# Fitting a nanobody to glycine cleavage system H protein 1

The surface covered here, on glycine cleavage system H protein 1 from Pseudomonas aeruginosa, runs across β-strands and loops to a short helical stretch. It mixes hydrophobic side chains with acidic ones. The binder is a 119-residue nanobody, numbered sequentially along its chain rather than by an antibody scheme.

Target sequence: MSKLRFTTDHEWLRQDDDGLLTVGITAYAQDALGDVVFVQLPELGEHAAGSEVAVLESVKAASNILMPLDGEVVAINDALPDAPELVNQDPLGEAWFFRFRPADAGAWEKLLDQAAYDRLLNANADA

Starting nanobody: QVQLVESGGGLVQAGGSLRLSCAASGSVVSIALVGWYRQAPGKQRELVAAIRRNGIAFYADSVKGRFTISRDNAKNTVYLQMNSLKPGDTAVYYCNLRVRENGKFYSYWGQGTQVTVSS

Predicted starting complex, target first:
């Protein structure tokens, strides 16, 4: 089982065996967002880190998914727009958003590991 | 292309009711979501109610129990029944239709209809 890494924007990434990274949102993010009514997934192709590549919307809020690293989106989860509730039900599993090939394989090491992400969440809870 | 025509807005006293309609015309192929949004002066636009293709409806907390979204698929029309209206419901109400074509999502907006609730 591959370990997860995280962004400060509450995205998780999983390193797959084929050098691709799978992206979704964390359990913290889906809980904060509430019942998801709409998901728009990225277009295939090149995206710059920090660009807005997906949209989530709930009755409480709209949120953008940011591209975590420079890279090429090669697959999207076609089931997700038809069943947005999966984001709430299984955020780390069935509700993966897209897979991409990072432009720099070493960029993975710059992401937050689980311990660092847990510290981020604790700091948010204290604020 | 899809064109949305909203109707049913107007002036109403607090406690009253209005029914908004949003009729879609054009090549409506694959509807993913229909929603009603509102924007009061000086405020950001907010989602009020949404209904998915499968009929499941969602509501903002501020309108739960008072507003009901429904859809007539035969007429390509979505309704928002607004009961027990409050002055805080005063806003321009917009219909939004999200469709999926060739793997991409498109968003269409109506022109908006004014709802004014007098105290």
């Amino acid at each position: 089982m591959s370990k997860l890494r995280f962004t400060t924007d509450h995205e998780w990434l999983r390193q797959d065996d084929d050098g691709l990274l799978t992206v979704g949102i964390t359990a913290y993010a889906q809980d904060a967002l509430g019942d998801v009514v709409f998901v728009q997934l990225p277009e295939l192709g090149e995206h710059a880190a920090g660009s807005e590549v997906a949209v989530l919307e709930s009755v409480k809020a709209a949120s953008n998914i940011l591209m975590p690293l420079d890279g090429e989106v090669v697959a999207i989860n076609d089931a997700l727009p038809d069943a947005p509730e999966l984001v709430n039900q299984d955020p780390l599993g069935e509700a993966w958003f897209f897979r991409f090939r990072p432009a720099d394989a070493g960029a993975w090491e710059k992401l937050l590991d689980q311990a660092a992400y847990d510290r981020l969440l604790n700091a948010n809870a204290d604020a | 292309q899809v064109q949305l025509v909203e109707s049913g807005g107007g002036l109403v006293q607090a406690g009253g009711s209005l029914r908004l309609s949003c009729a879609a015309s054009g090549s409506v192929v694959s509807i993913a979501l229909v929603g009603w949004y509102r924007q009061a002066p000086g405020k950001q636009r907010e989602l009020v109610a949404a209904i998915r293709r499968n009929g499941i409806a969602f509501y903002a907390d501020s309108v739960k129990g008072r507003f009901t979204i429904s859809r007539d698929n035969a007429k390509n029309t979505v309704y928002l029944q607004m009961n027990s209206l409050k002055p805080g419901d005063t806003a321009v109400y917009y219909c939004n239709l999200r469709v999926r074509e060739n793997g991409k999502f498109y968003s269409y907006w109506g022109q908006g209809t004014q709802v004014t609730v007098s105290s």

All structures and binding effects below are computed predictions, not measurements. Each variant is built from and compared with the baseline, the best design so far.

## R98Y

The first swap replaces Arg98 in the binder's CDR3 with tyrosine. The starting design has no reliable pose, so the arginine has no known partners. Predicted binding is weaker, and the start remains the baseline. The variant's placement is also uncertain, leaving no contacts to explain the result.

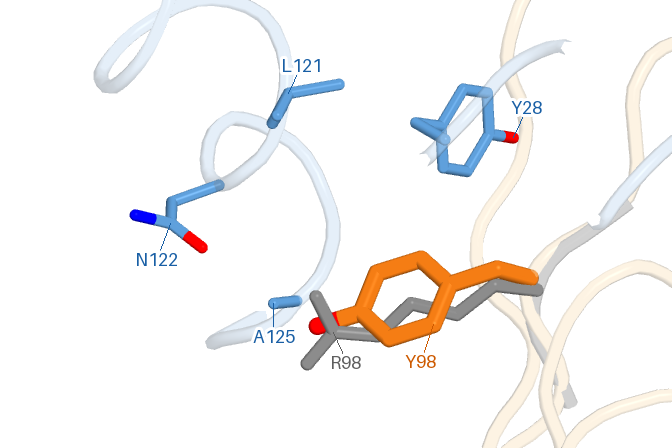
R98Y near target Tyr28, Leu121, Asn122 and Ala125, with the old binder laid onto the new pose (old side chain gray, new orange, target residues blue). In every panel, a dashed line is a polar contact in that particular model; only those that persist from model to model count as bonds in the text.

## F105Y

Phe105, also in CDR3 and without assignable contacts, gains a hydroxyl. The swap is expected to help and enters the baseline. A credible pose emerges, with Tyr105 resting against target Phe38 and Gln40 and hydrogen bonding to the backbone of Leu41. The hydroxyl probably fixes the ring in place, something phenylalanine cannot do.

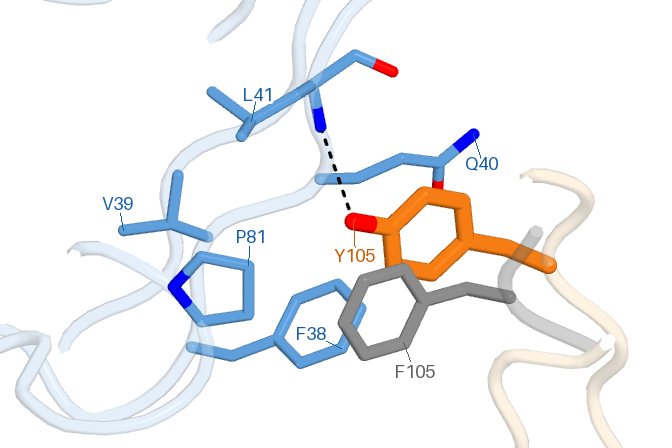
F105Y with target Phe38, Val39, Gln40, Leu41 and Pro81.

## R52G

The binder's Arg52, in CDR2, lies against target Pro84 and forms a salt bridge with Glu85. With glycine here, predicted affinity falls sharply, and the swap is dropped. The pose becomes uncertain, plausibly because glycine offers neither charge nor packing surface and loosens the loop.

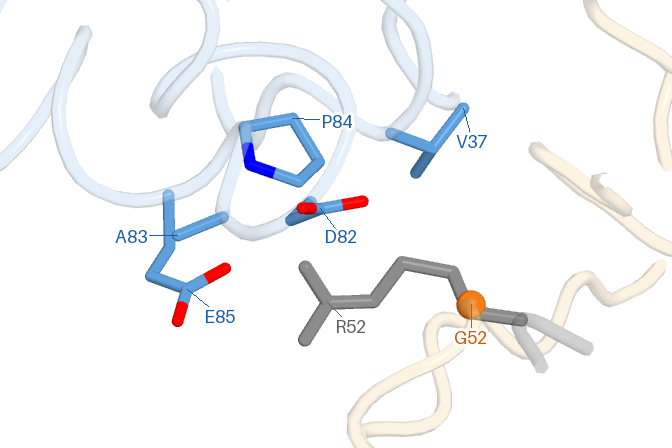
R52G with target Val37, Asp82, Ala83, Pro84 and Glu85.

## Y105M

Methionine replaces the binder's Tyr105, which contacts target Phe38, Gln40 and the Leu41 backbone. This variant ranks far lower, so tyrosine stays. No dependable pose remains. Methionine is hydrophobic, but likely cannot substitute for a rigid ring tipped with a hydrogen-bond donor.

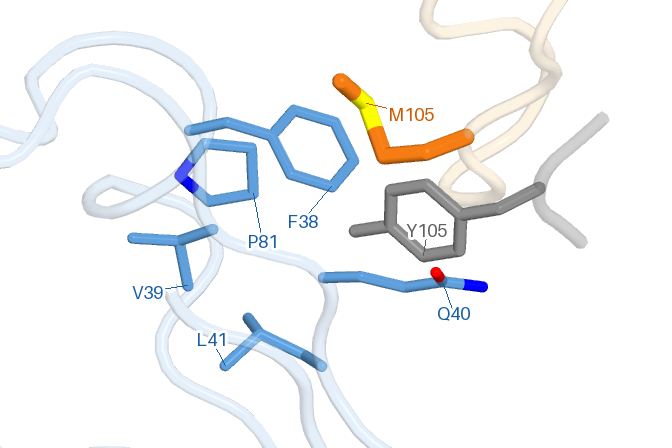
Y105M with target Phe38, Val39, Gln40, Leu41 and Pro81.

## R100L

Arg100 in the binder's CDR3 forms a salt bridge with target Asp78. Changing it to leucine is expected to hurt, and the baseline holds. The binder loses its defined placement, suggesting that nonpolar bulk cannot replace the charge pair.

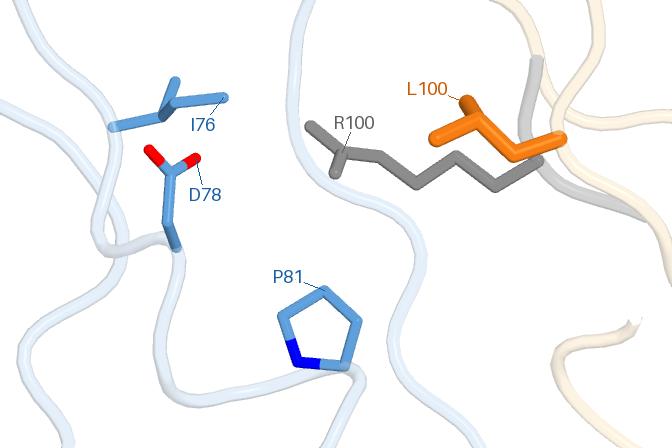
R100L with target Ile76, Asp78 and Pro81.

## R100G

The same arginine, the partner of target Asp78, now becomes glycine. Predicted binding is much weaker, so Arg100 remains. Again the pose is unresolved. Both replacements remove the charge, and glycine may cost more because it also removes bulk and makes CDR3 more flexible.

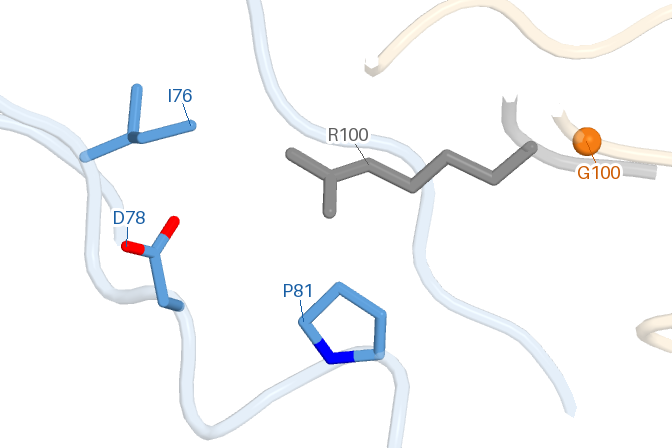
R100G with target Ile76, Asp78 and Pro81.

## L33F

In the binder's CDR1, Leu33 sits against target Phe38. With phenylalanine instead, the design is expected to be a much stronger binder and becomes the baseline. Phe33 reaches both Val37 and Phe38 on the target, so the broader ring probably covers this hydrophobic patch better.

Other contacts shift too. Binder Ala50 now meets target Val37, while Arg52 leaves target Pro84, lies along Glu85 and hydrogen bonds to the Val36 backbone. Binder Tyr37 loses contact with target Glu57.

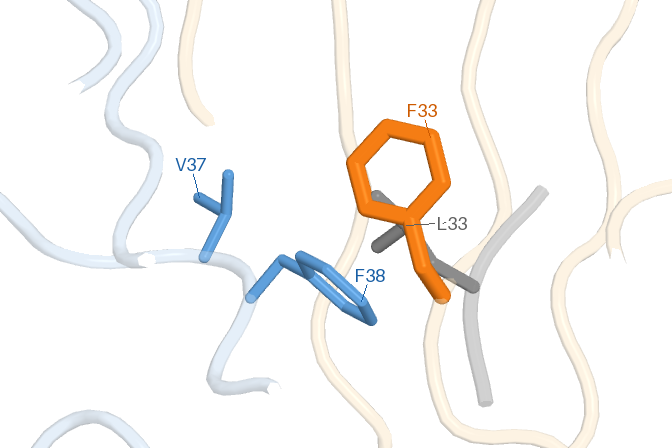
L33F with target Val37 and Phe38.

## A32V+R53K

Binder Ala32, in CDR1, touches target Phe38, while Arg53, in CDR2, both presses against target Asp82 and forms a salt bridge with it. They become valine and lysine. Predicted affinity rises, and both swaps are carried forward. Val32 spans target Phe38 and Pro81, while Lys53 keeps the salt bridge without the packing. Better filling by valine is a plausible cause, but neither swap is tested alone.

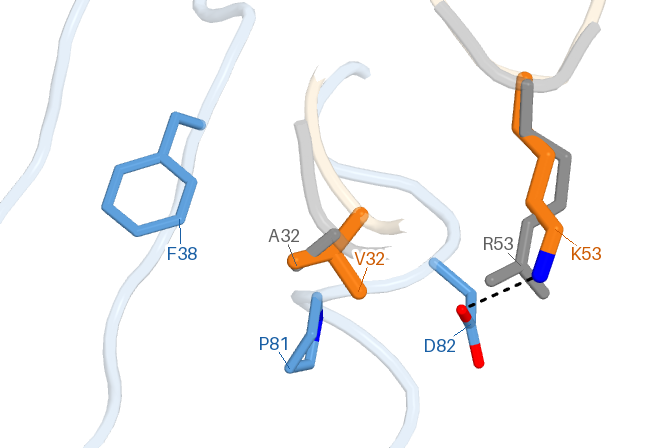
A32V+R53K with target Phe38, Pro81 and Asp82.

## R52K

Lysine replaces binder Arg52, which now lies along target Glu85 and hydrogen bonds to Asn88 and the Val36 backbone. The variant ranks lower and is set aside. Lys52 forms a salt bridge with Glu85 but makes neither hydrogen bond. Charge alone seems insufficient, since arginine's branched tip can serve several acceptors at once.

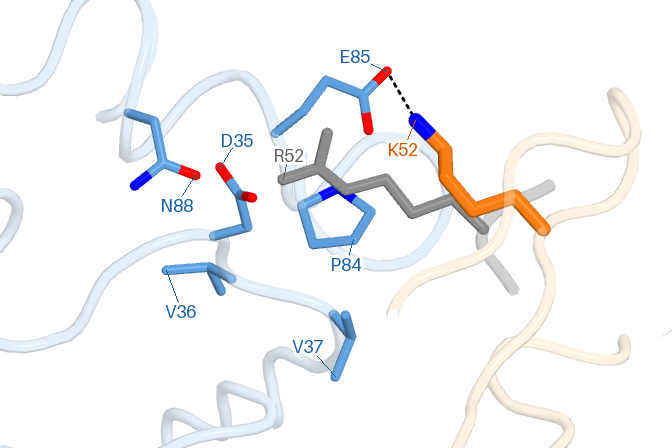
R52K with target Asp35, Val36, Val37, Pro84, Glu85 and Asn88.

## I31A+Y59F

Binder Ile31, in CDR1, only grazes target Asp82, and binder Tyr59, in CDR2, just brushes target Val59. With alanine and phenylalanine in their places, predicted binding is essentially unchanged, and the baseline stands. Ala31 makes no lasting contact, and Phe59 still brushes the valine. Neither the isoleucine's bulk nor the tyrosine's hydroxyl appears important, though opposing effects could cancel.

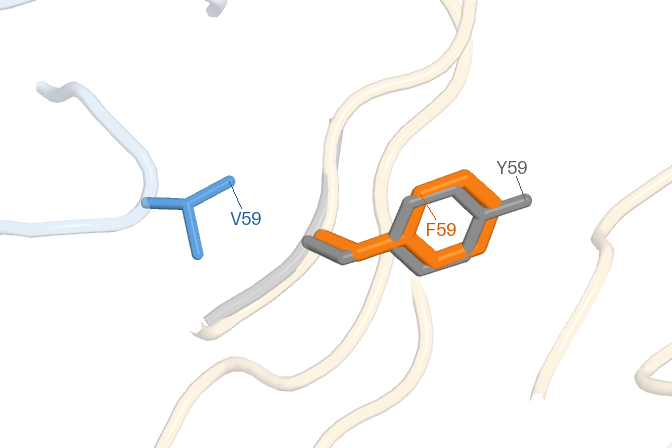
Y59F, one of the two swaps, beside target Val59.

## R98I

In the current baseline, binder Arg98 leans on target Phe38 and forms a salt bridge with Glu57. Swapping it for isoleucine is expected to hurt badly, so arginine stays. The variant has no trustworthy pose. Arginine likely suits this spot because it offers both a surface for the ring and a charge for the acid.

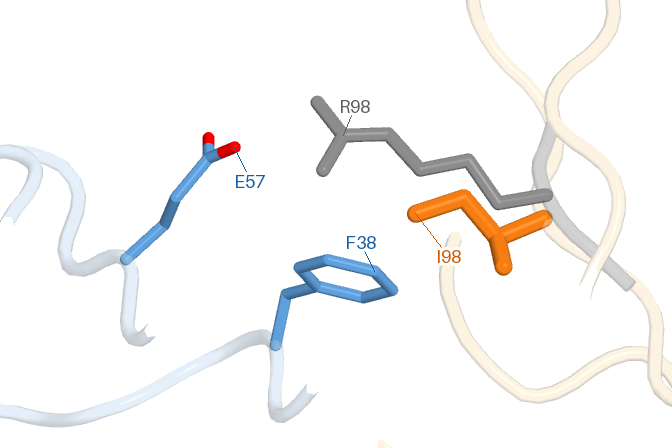
R98I with target Phe38 and Glu57, the variant laid onto the earlier design's pose.

## Y105S

Serine takes the place of binder Tyr105, the residue touching target Phe38, Gln40 and the Leu41 backbone. Predicted affinity falls steeply, and the swap is discarded. Of those contacts, Ser105 keeps only Gln40. Binder Arg52 gains packing with target Val37 and Pro84 and a salt bridge with Glu85, which evidently do not compensate. The hydroxyl seems useful only with a ring to carry it within reach.

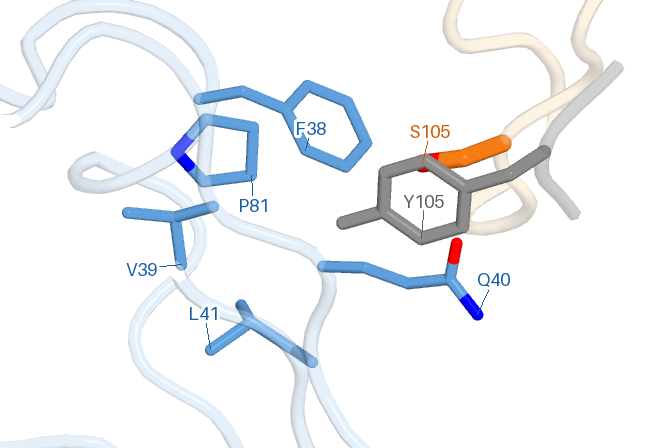
Y105S with target Phe38, Val39, Gln40, Leu41 and Pro81.

## K104R

Lys104 in the binder's CDR3 makes only glancing contact with target Glu43. Arginine here ranks about the same, so lysine is retained. Arg104 finds no steady partner, suggesting that this position lies at the margin of the interface.

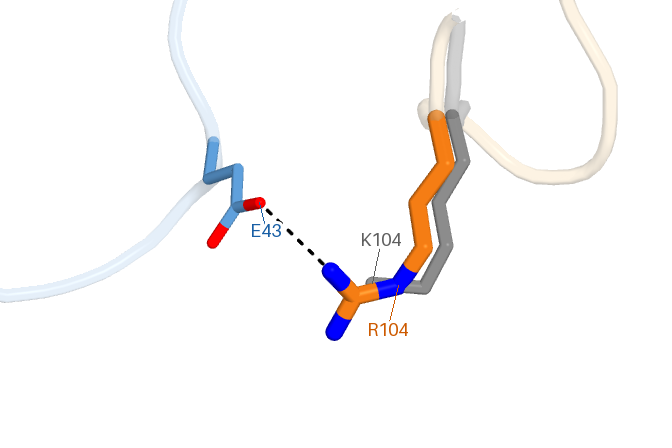
K104R with target Glu43.

## R52F+F58A

Two CDR2 residues change, to phenylalanine and alanine respectively: Arg52, which engages target Val36, Glu85 and Asn88, and Phe58, which covers target Asp35 and Val37. The result is expected to be a weaker binder and is not kept. Phe52 settles against target Val37 and Pro84 without the hydrogen bonds, while Ala58 only skims Asp35, Val37 and Val59. Either loss could be responsible.

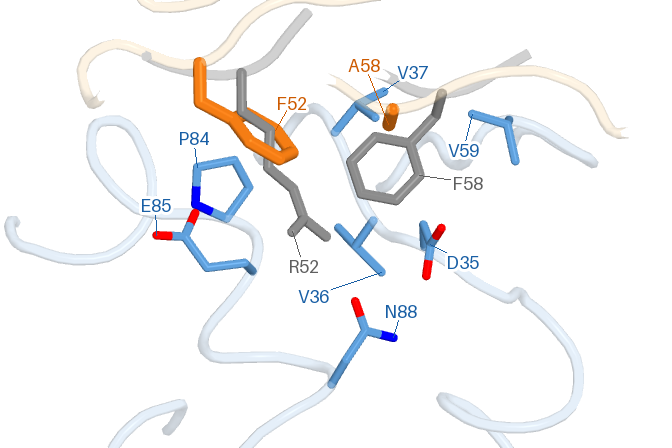
R52F+F58A with target Asp35, Val36, Val37, Val59, Pro84, Glu85 and Asn88.

## Y59I

Binder Tyr59, in light contact with target Val59, becomes isoleucine. Predicted binding is far weaker, and the baseline is unchanged. Ile59 has no steady target contact. Three binder residues lose packing: Val32 with target Pro81, Phe33 with Val37, and framework Leu47 with Val59. Meanwhile, Arg52 gains target Pro84 and a salt bridge with Glu85, and Phe58 gains Val59.

The tyrosine's own contact cannot explain so large an effect. Since phenylalanine was tolerated alongside I31A, an aromatic ring here may support the binder's shape.

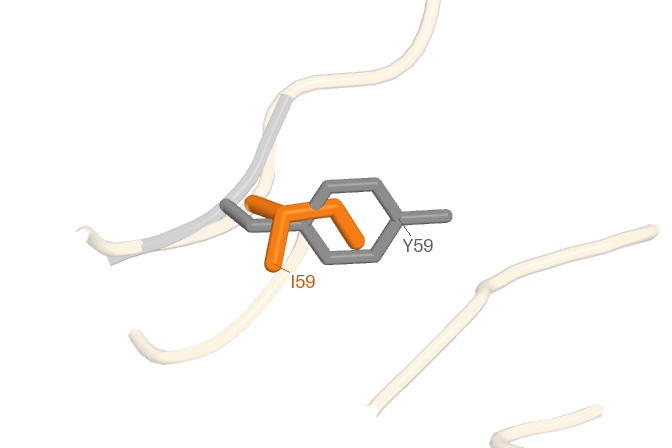
Y59I with the old binder laid onto the new pose and no target residue close enough to draw.

## F58H+R98Y

Histidine replaces binder Phe58, which covers target Asp35 and Val37, and tyrosine replaces Arg98, the partner of target Phe38 and Glu57. The pair is expected to hurt greatly and is not adopted. No reliable pose survives. Losing the salt bridge would fit the earlier swaps at position 98, but the more polar histidine may contribute too.

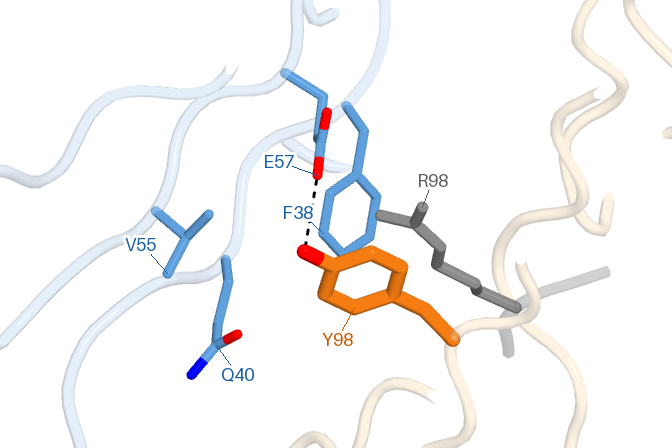
R98Y, one of the two swaps, with target Phe38, Gln40, Val55 and Glu57.

## What the target wants

The best design is A32V+L33F+R53K+F105Y. It ranks far higher than the start and has a confidently predicted interface.

Final nanobody: QVQLVESGGGLVQAGGSLRLSCAASGSVVSIVFVGWYRQAPGKQRELVAAIRKNGIAFYADSVKGRFTISRDNAKNTVYLQMNSLKPGDTAVYYCNLRVRENGKYYSYWGQGTQVTVSS

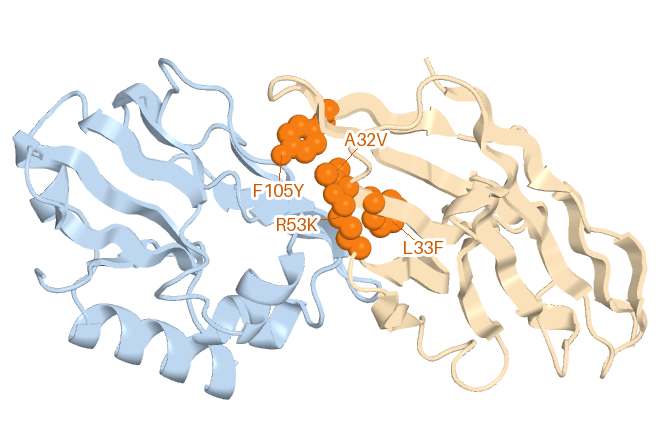
The final complex, with the target pale blue, the binder pale orange and side chains that differ from the start as orange spheres.

The predictions favor close, largely aromatic coverage of target Val37 and Phe38. Binder Phe33 spans both, with Val32, Ala50 and Phe58 around it and Leu47 against target Val59. Position 105 is best served by tyrosine, which combines packing on target Phe38 and Gln40 with a hydrogen bond to the Leu41 backbone.

Around this core, they favor positive side chains facing the target's acids: Arg98 for Glu57, Arg100 for Asp78, and lysine or arginine at 53 for Asp82. Position 52 prefers arginine specifically, apparently for its hydrogen bonds to target Val36 and Asn88.

The modelled results argue against neutralizing binder positions 52, 98 or 100, replacing Tyr105, or removing the ring at 59 despite its faint contact. Positions 31 and 104 look more forgiving, though the swaps tried there bring no predicted gain.